Scientist: The target is ribosome-binding factor A from the Parcubacteria group: MKRRAIQVAEELAHHAGVYLQRESNRTSLITVTRADVSPDLKNATIYVSVLPHEEEERAIAFVKRQRGLFREYLKSHSKLKFLPFIDFVIDEGEKNRQRVDDLTRT

The starting nanobody is: EVQLVESGGGLVQPGGSLRLSCAASGYTFSDYMMGWYRQAPGKGREFVAAINTYGNTAYADSVKGRFTISRDNSKNTVYLQMNSLRAEDTAVYYCAAMNYGRGYKKYWGQGTQVTVSS

Co-folded model of the target and the binder:
């Protein structure tokens, strides 16, 4: 994986985390777990988890509606010169990691 | 290192109330989302309630309206007020702390037993 794409992904995940924690509604909490950025830096996927799980469908619909506002937020709050197209998806891998952590406890 | 210590569990009659506390140490408490999970015998651990660093909360449907999570950052403590308790609430209750903004870290307490029985 390219170092630049990793750096951009970390920047996006950080800003999305701050942005979405403030915008969480009273029925669910939305947490950014990670981001991936394409090698050409034109596309980004930001992964989120939702508590409780039953609110995932509603939450992801809300977050996808926020894509434009989040892009405007990035223009004034990030050091990125070029902003990729951003999409939000549920982190199915994070749900599996949490279940394993619960069973093994460290 | 993060350490979480639960207290406040016990035996209570149906319809009764209990207040759980979770004291945290070894980190900057205000940087962590806090939560409560529970595990009944023979079942997996399930989500109960969470509160983020901004004070926003979420609850499992099974406890909504009966349980209230809160936090006191000056005391590094998170609380779970449990009202109108039912037999189905019987479980070991675990406090959790996590911070996803700079990597994946999740810490668990030792658990405290809540038993709701006649």
């Amino acid at each position: 994986m390219k170092r630049r794409a990793i750096q951009v992904a970390e920047e996006l995940a950080h800003h999305a985390g701050v942005y979405l924690q403030r915008e969480s509604n009273r029925t669910s909490l939305i947490t950014v777990t990670r981001a991936d950025v394409s090698p050409d830096l034109k596309n980004a996927t930001i992964y989120v988890s939702v508590l409780p799980h039953e609110e995932e469908e509603r939450a992801i619909a809300f977050v996808k509606r926020q894509r434009g506002l989040f892009r405007e937020y990035l223009k004034s709050h990030s050091k990125l010169k070029f902003l990729p197209f951003i999409d939000f998806v549920i982190d199915e891998g994070e749900k599996n990691r949490q279940r394993v952590d619960d069973l093994t406890r460290t | 290192e993060v350490q979480l210590v639960e207290s406040g569990g016990g035996l209570v009659q149906p319809g009764g109330s209990l207040r759980l506390s979770c004291a945290a140490s070894g980190y900057t408490f205000s940087d962590y989302m806090m939560g409560w999970y529970r595990q009944a015998p023979g079942k997996g651990r399930e989500f109960v309630a969470a509160i983020n660093t901004y004070g926003n909360t979420a609850y499992a449907d099974s406890v909504k309206g009966r349980f209230t999570i809160s936090r006191d950052n000056s005391k590094n403590t998170v609380y779970l007020q449990m009202n109108s308790l039912r037999a189905e609430d019987t479980a070991v209750y675990y406090c959790a702390a996590m911070n996803y903004g700079r990597g994946y870290k999740k810490y668990w307490g030792q658990g405290t037993q809540v038993t709701v029985s006649s």

Where does it sit?

Colleague: Across a helix carrying the target's Gln21 and Arg22, strands carrying Leu29, Thr31 and Leu51, and a second helix at Glu94. Numbering is sequential along each chain, not an antibody scheme. All structures are predictions, and each mutation's effect is inferred from them rather than measured.

Scientist: The first candidate carries Tyr54→Glu and Tyr59→Ile in CDR2. What happens?

Colleague: Tyr54 lies against the target's Gln21 and Arg22, while Tyr59 grazes its Pro52. The candidate scores far below the starting design, with no reliable placement. Glutamate might pair with arginine, but probably cannot replace a ring's broad surface. Either mutation could be responsible.

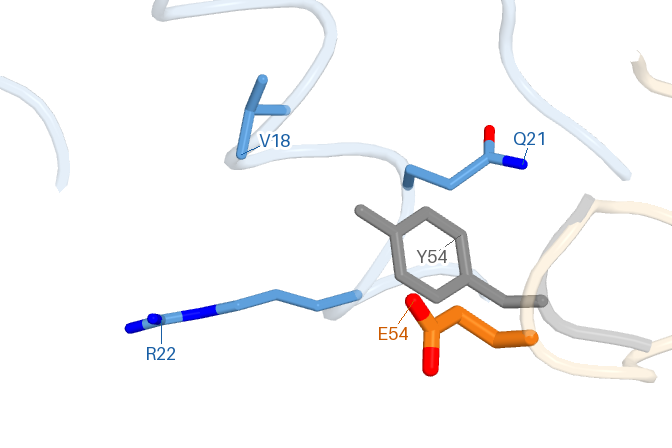
Tyr54→Glu near Val18, Gln21 and Arg22, with the old side chain gray, the new one orange and target residues blue. Here and below, any dashes link polar atoms that lie close in one sampled model; the description keeps to bonds found in a majority of the models.

Scientist: What about Thr57→Val, in the same loop?

Colleague: Thr57 only brushes the target's Arg26 and Leu29. Predicted affinity is essentially unchanged, so the starting design remains the incumbent. Valine is similarly peripheral, skimming the target's Asn25 and Leu29, which suggests the hydroxyl contributes little.

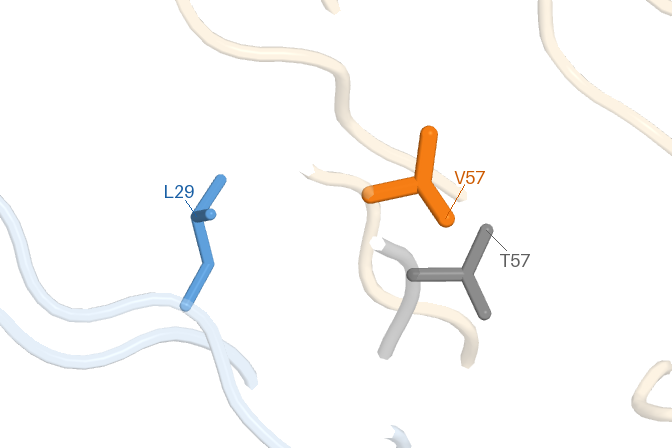
Thr57→Val beside the target's Leu29.

Scientist: And Ile51→Leu with Asn52→Leu?

Colleague: In CDR2, Asn52 rests on the target's Leu29, which Ile51 hardly reaches. Computed binding goes down sharply, and the complex becomes uncertain. Leucine against leucine sounds attractive, but the site may need asparagine's polar amide. The two mutations cannot be separated here.

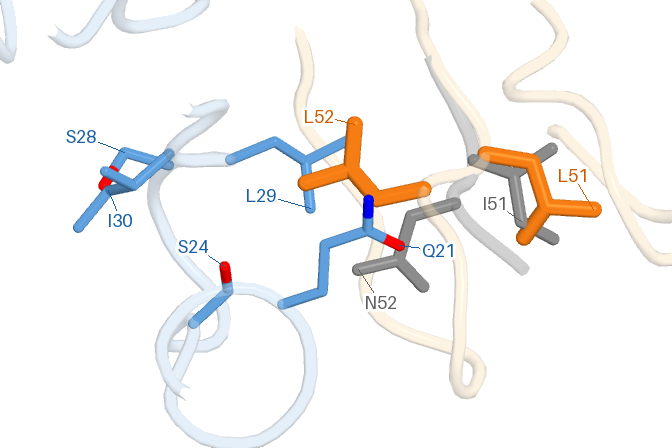
Ile51→Leu and Asn52→Leu laid onto the earlier pose, near the target's Gln21, Ser28 and Leu29.

Scientist: How does Tyr104→Glu fare, over in CDR3?

Colleague: Tyr104 leans on the target's Glu94 and hydrogen-bonds to its Asp101. The modelled interaction gets weaker, without a dependable pose. Losing the ring and bringing a negative charge toward two acidic residues are both plausible causes.

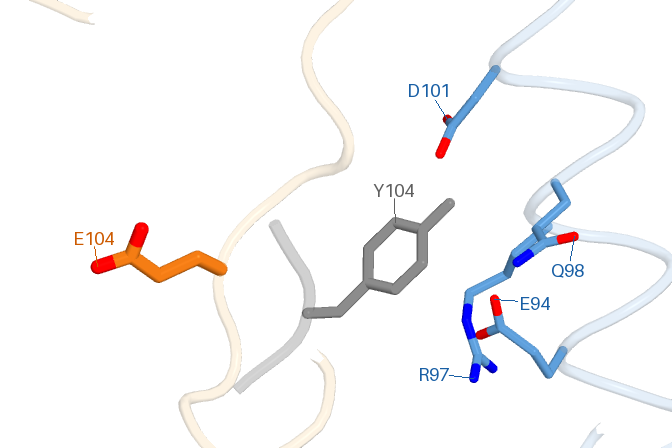
Tyr104→Glu laid onto the earlier pose, near the target's Glu94, Arg97, Gln98 and Asp101.

Scientist: Back in CDR2, what does Thr53→Tyr do?

Colleague: Thr53 hydrogen-bonds to the target's Gln21. The predicted effect is negative, and the nanobody's position is unclear. Tyrosine also has a hydroxyl, but presumably holds it too far out to make the same bond.

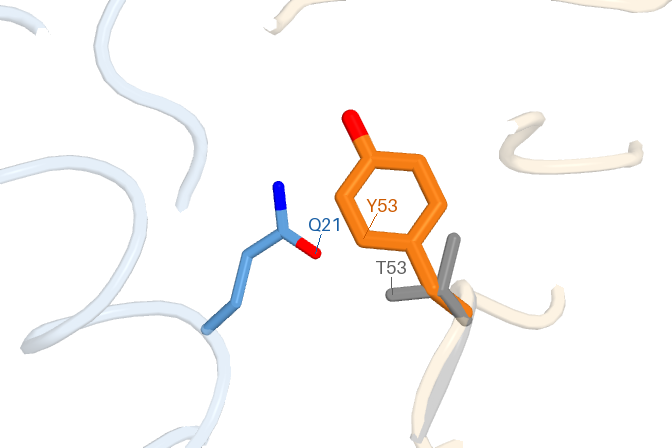
Thr53→Tyr laid onto the earlier pose, beside the target's Gln21.

Scientist: Suppose we combine Tyr54→Phe and Asn56→Arg.

Colleague: Tyr54 covers the target's Gln21 and Arg22; its CDR2 neighbor Asn56 lightly touches the target's Gln21, Ser24 and Leu29. Predicted affinity increases greatly, and this becomes the incumbent. Phe54 keeps the ring's packing, while Arg56 hydrogen-bonds to the backbone of the target's Arg22. The binder's Thr53 also gains a backbone hydrogen bond to the target's Gln21, and its Tyr104 settles against the target's Thr31. Arginine's reach may help anchor the loop, though neither mutation can be credited alone.

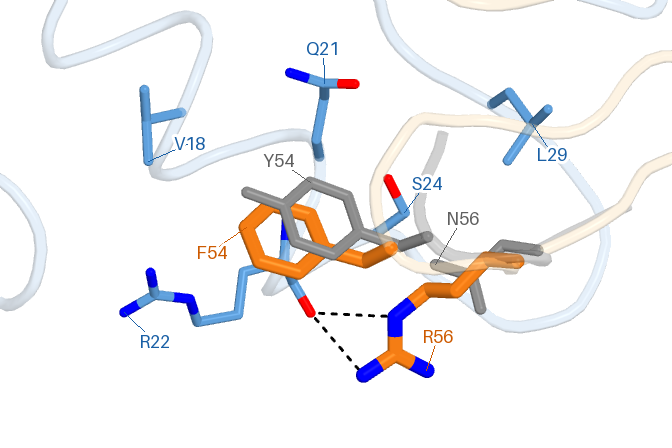
Tyr54→Phe and Asn56→Arg near the target's Val18, Gln21, Arg22, Ser24 and Leu29.

Scientist: From that incumbent, what about Ile51→Val and Phe54→Gly?

Colleague: Ile51 is at the fringe of the target's Leu29, and Phe54 lies over its Gln21 and Arg22. This candidate scores below the incumbent. Val51 stays marginal, and Gly54 scarcely meets the target's Gln21. That residue also loses hydrogen bonds with the binder's Asn52 and Thr53, and packing with its Tyr100. The ring may support the surrounding network, although valine could contribute to the loss.

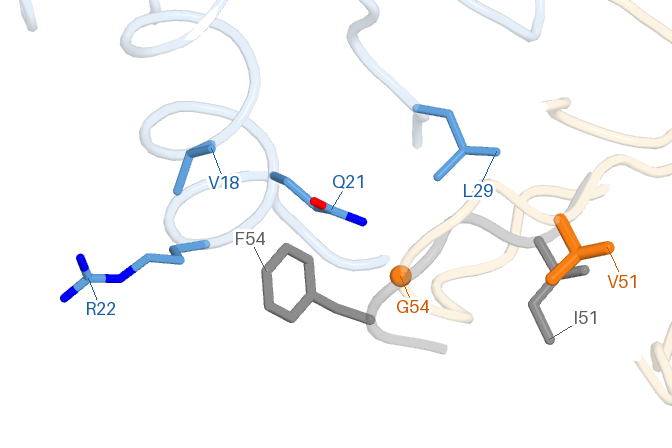
Ile51→Val and Phe54→Gly near the target's Val18, Gln21, Arg22 and Leu29.

Scientist: What if Ile51→Leu comes with Gly101→Gln?

Colleague: Ile51 has just that light contact, while Gly101 in CDR3 makes a backbone-to-backbone hydrogen bond with the target's Val32. Computed binding goes down. Leu51 still grazes the target's Leu29, but Gln101 holds no consistent contact, and the binder's Thr53 loses its backbone bond. Having no side chain may let glycine approach the strand closely, though the mutations are confounded.

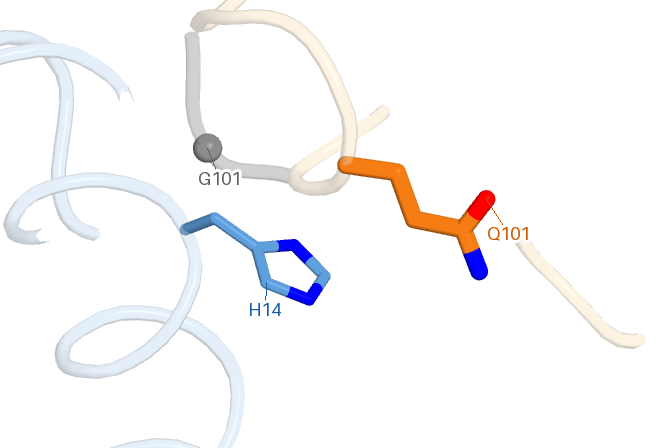
Gly101→Gln near the target's His14, with the old binder laid onto the new pose.

Scientist: How about Thr53→Gln?

Colleague: Thr53 now bonds to the target's Gln21 through both backbone and side chain. The modelled interaction gets much weaker. Gln53 finds no lasting partner, and the binder's Asn52, Phe54 and Arg56 all lose contacts with the target's Gln21 or Arg22. Arg56 ends up near the target's like-charged Arg26. New contacts with the target's Leu51 and Thr33 do not compensate. Polarity alone seems insufficient; threonine's compact shape probably matters.

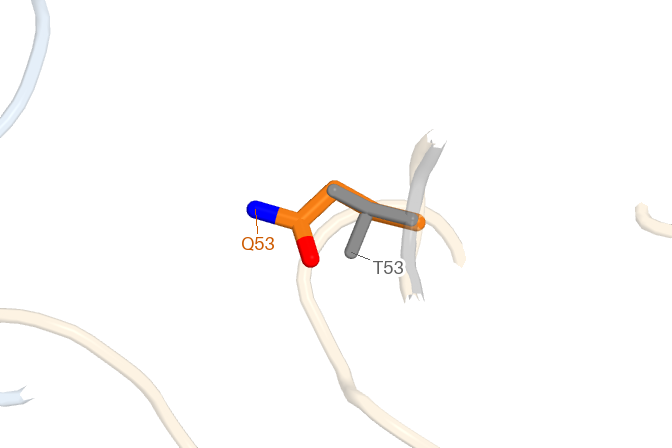
Thr53→Gln, with the old binder laid onto the new pose.

Scientist: Take Arg56→Trp together with Ala58→Met.

Colleague: Arg56 bonds to the backbone of the target's Arg22, and Ala58, also in CDR2, nestles against its Ser28 and Leu29. The predicted effect is strongly negative, with no trustworthy arrangement. Tryptophan may forfeit the hydrogen bond, methionine may crowd a close fit, or both.

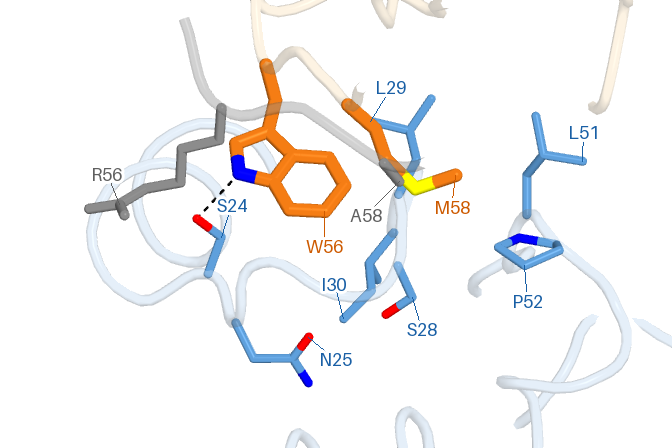
Arg56→Trp and Ala58→Met near the target's Ser24, Asn25, Ser28 and Leu29.

Scientist: And Phe54→Gln with Met98→Asn?

Colleague: Phe54 supplies the packing on the target's Gln21 and Arg22, while Met98 in CDR3 skims its Leu51. Predicted affinity decreases steeply, and no clear pose emerges. Every candidate lacking a ring at binder position 54 has lost ground, suggesting a need for flat, aromatic surface, but each carries a second mutation.

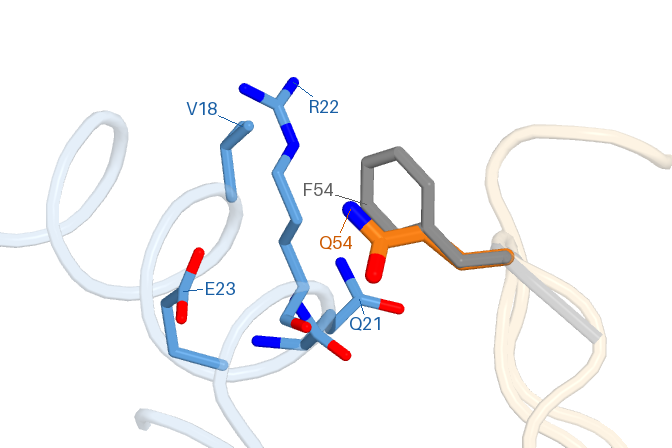
Phe54→Gln laid onto the earlier pose, near the target's Val18, Gln21, Arg22 and Glu23.

Scientist: What comes of Ala50→Phe and Arg102→His?

Colleague: Ala50 in CDR2 just reaches the target's Leu29 and Leu51. Arg102 in CDR3 lies against its Glu10, forming a salt bridge. The pair scores far below the incumbent, and the docking is doubtful. Phenylalanine may be too large, while the shorter, mostly neutral histidine is unlikely to sustain the salt bridge.

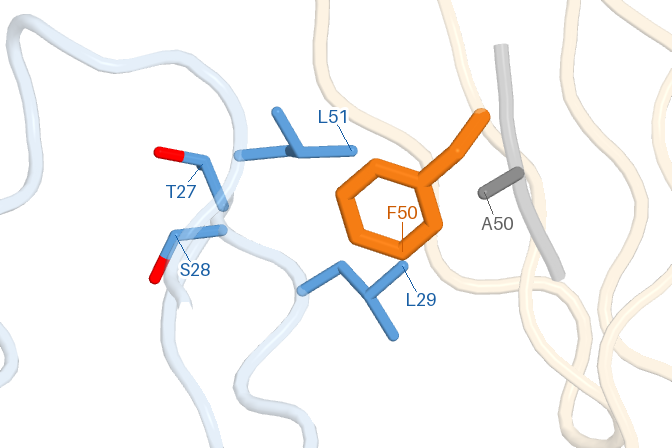
Ala50→Phe near the target's Thr27, Ser28, Leu29 and Leu51.

Scientist: Consider Gly101→Gln with Arg102→Gln.

Colleague: These residues provide the backbone bond to the target's Val32 and the salt bridge to its Glu10. Computed binding goes down. The nanobody shifts, neither glutamine keeps a stable contact, and CDR2 loses some contacts with the target's Gln21 and Arg22. The binder's Asp61 also approaches the target's Glu55, a like charge. This stretch of CDR3 may help position the whole nanobody.

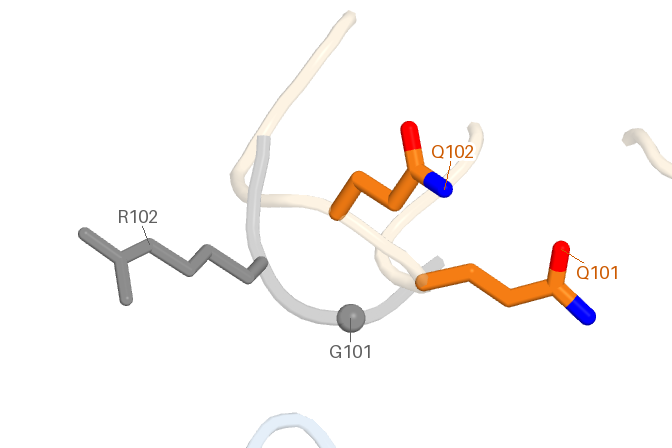
Gly101→Gln and Arg102→Gln, with the old binder laid onto the new pose.

Scientist: What about Thr53→Glu plus Tyr100→Phe?

Colleague: Both old residues hydrogen-bond to the target's Gln21, and Tyr100, in CDR3, also presses against it and the target's Thr31. The modelled interaction gets far weaker, leaving the placement unresolved. Two hydroxyls disappear at once. Since other replacements of Thr53 score below the incumbent by themselves, the cost of phenylalanine remains unknown.

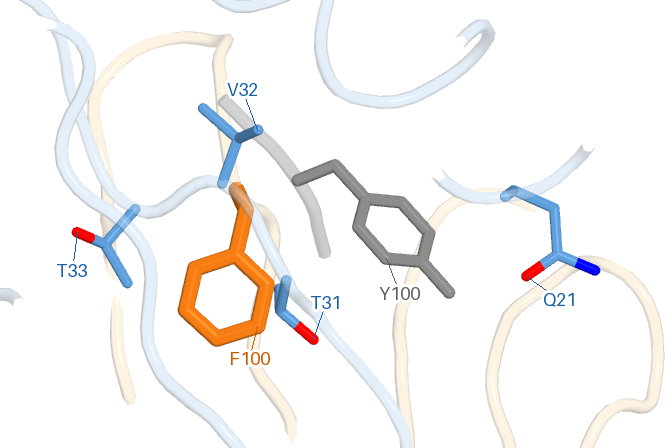
Tyr100→Phe near the target's Gln21, Thr31, Val32 and Thr33.

Scientist: And Ala50→Arg alone?

Colleague: Ala50 has only its faint contacts with the target's Leu29 and Leu51. Predicted affinity decreases markedly, with no convincing complex. A long, charged side chain probably fits poorly between those leucines. Taken with the phenylalanine candidate, this suggests that light contact need not mean spare room.

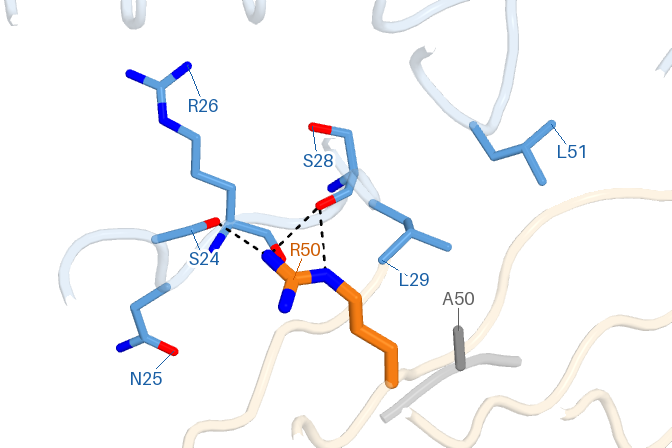
Ala50→Arg near the target's Arg26, Ser28, Leu29 and Leu51.

Scientist: What does Met33→Ile do in CDR1?

Colleague: Met33 rests on the target's Leu29. The predicted effect is positive, making this the incumbent. Ile33 packs against the target's Gln21 and Thr31 instead, and the binder's Phe54 gains contact with the target's Val18, although framework Arg45 leaves the target's Asp102. A shorter, branched side chain may seat the loops more snugly.

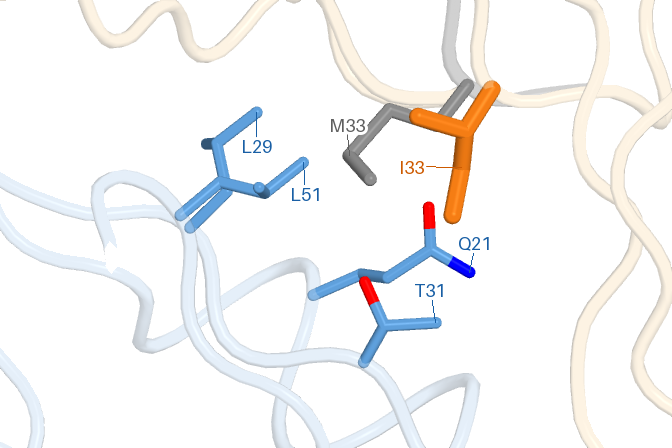
Met33→Ile near the target's Gln21, Leu29, Thr31 and Leu51.

Scientist: Which design is best overall?

Colleague: The one carrying Met33→Ile, Tyr54→Phe and Asn56→Arg. It scores far above the start, with moderate confidence in its predicted interface. Its sequence is: EVQLVESGGGLVQPGGSLRLSCAASGYTFSDYIMGWYRQAPGKGREFVAAINTFGRTAYADSVKGRFTISRDNSKNTVYLQMNSLRAEDTAVYYCAAMNYGRGYKKYWGQGTQVTVSS

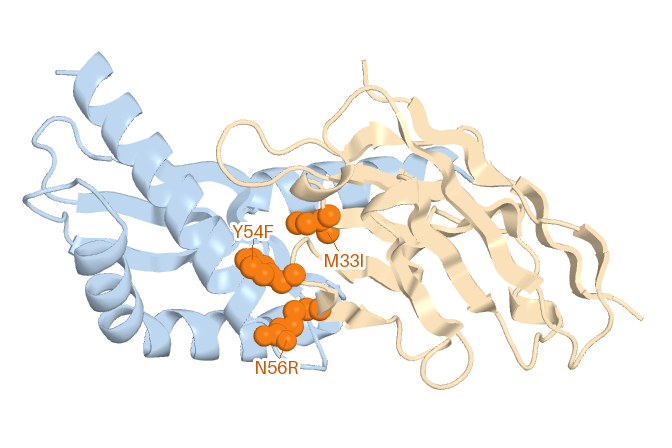
The final complex, with the target pale blue, the binder pale orange and side chains that differ from the start as orange spheres.

Scientist: So what does this target want from a binder?

Colleague: The predictions favor surrounding the target's Gln21. On the binder, that means compact hydrogen-bonding residues at Asn52 and Thr53, branched hydrophobic Ile33, and rings at Phe54 and Tyr100, with Arg56 reaching the target's backbone nearby.

They also favor keeping the binder's Gly101 against the target's Val32, Arg102 paired with its Glu10, and Tyr104 beside its Glu94. The binder's Lys106 forms a salt bridge with that glutamate, and framework Phe47 covers the target's Leu51 and Pro52, though neither is varied here.

At binder positions, the predictions argue against longer side chains at 53, arginine at 50 and an acid at 104. Bulk at 50 or 58, and losing the ring at 54, the glycine at 101 or the charge at 102, also look unfavorable, though that evidence comes from paired mutations.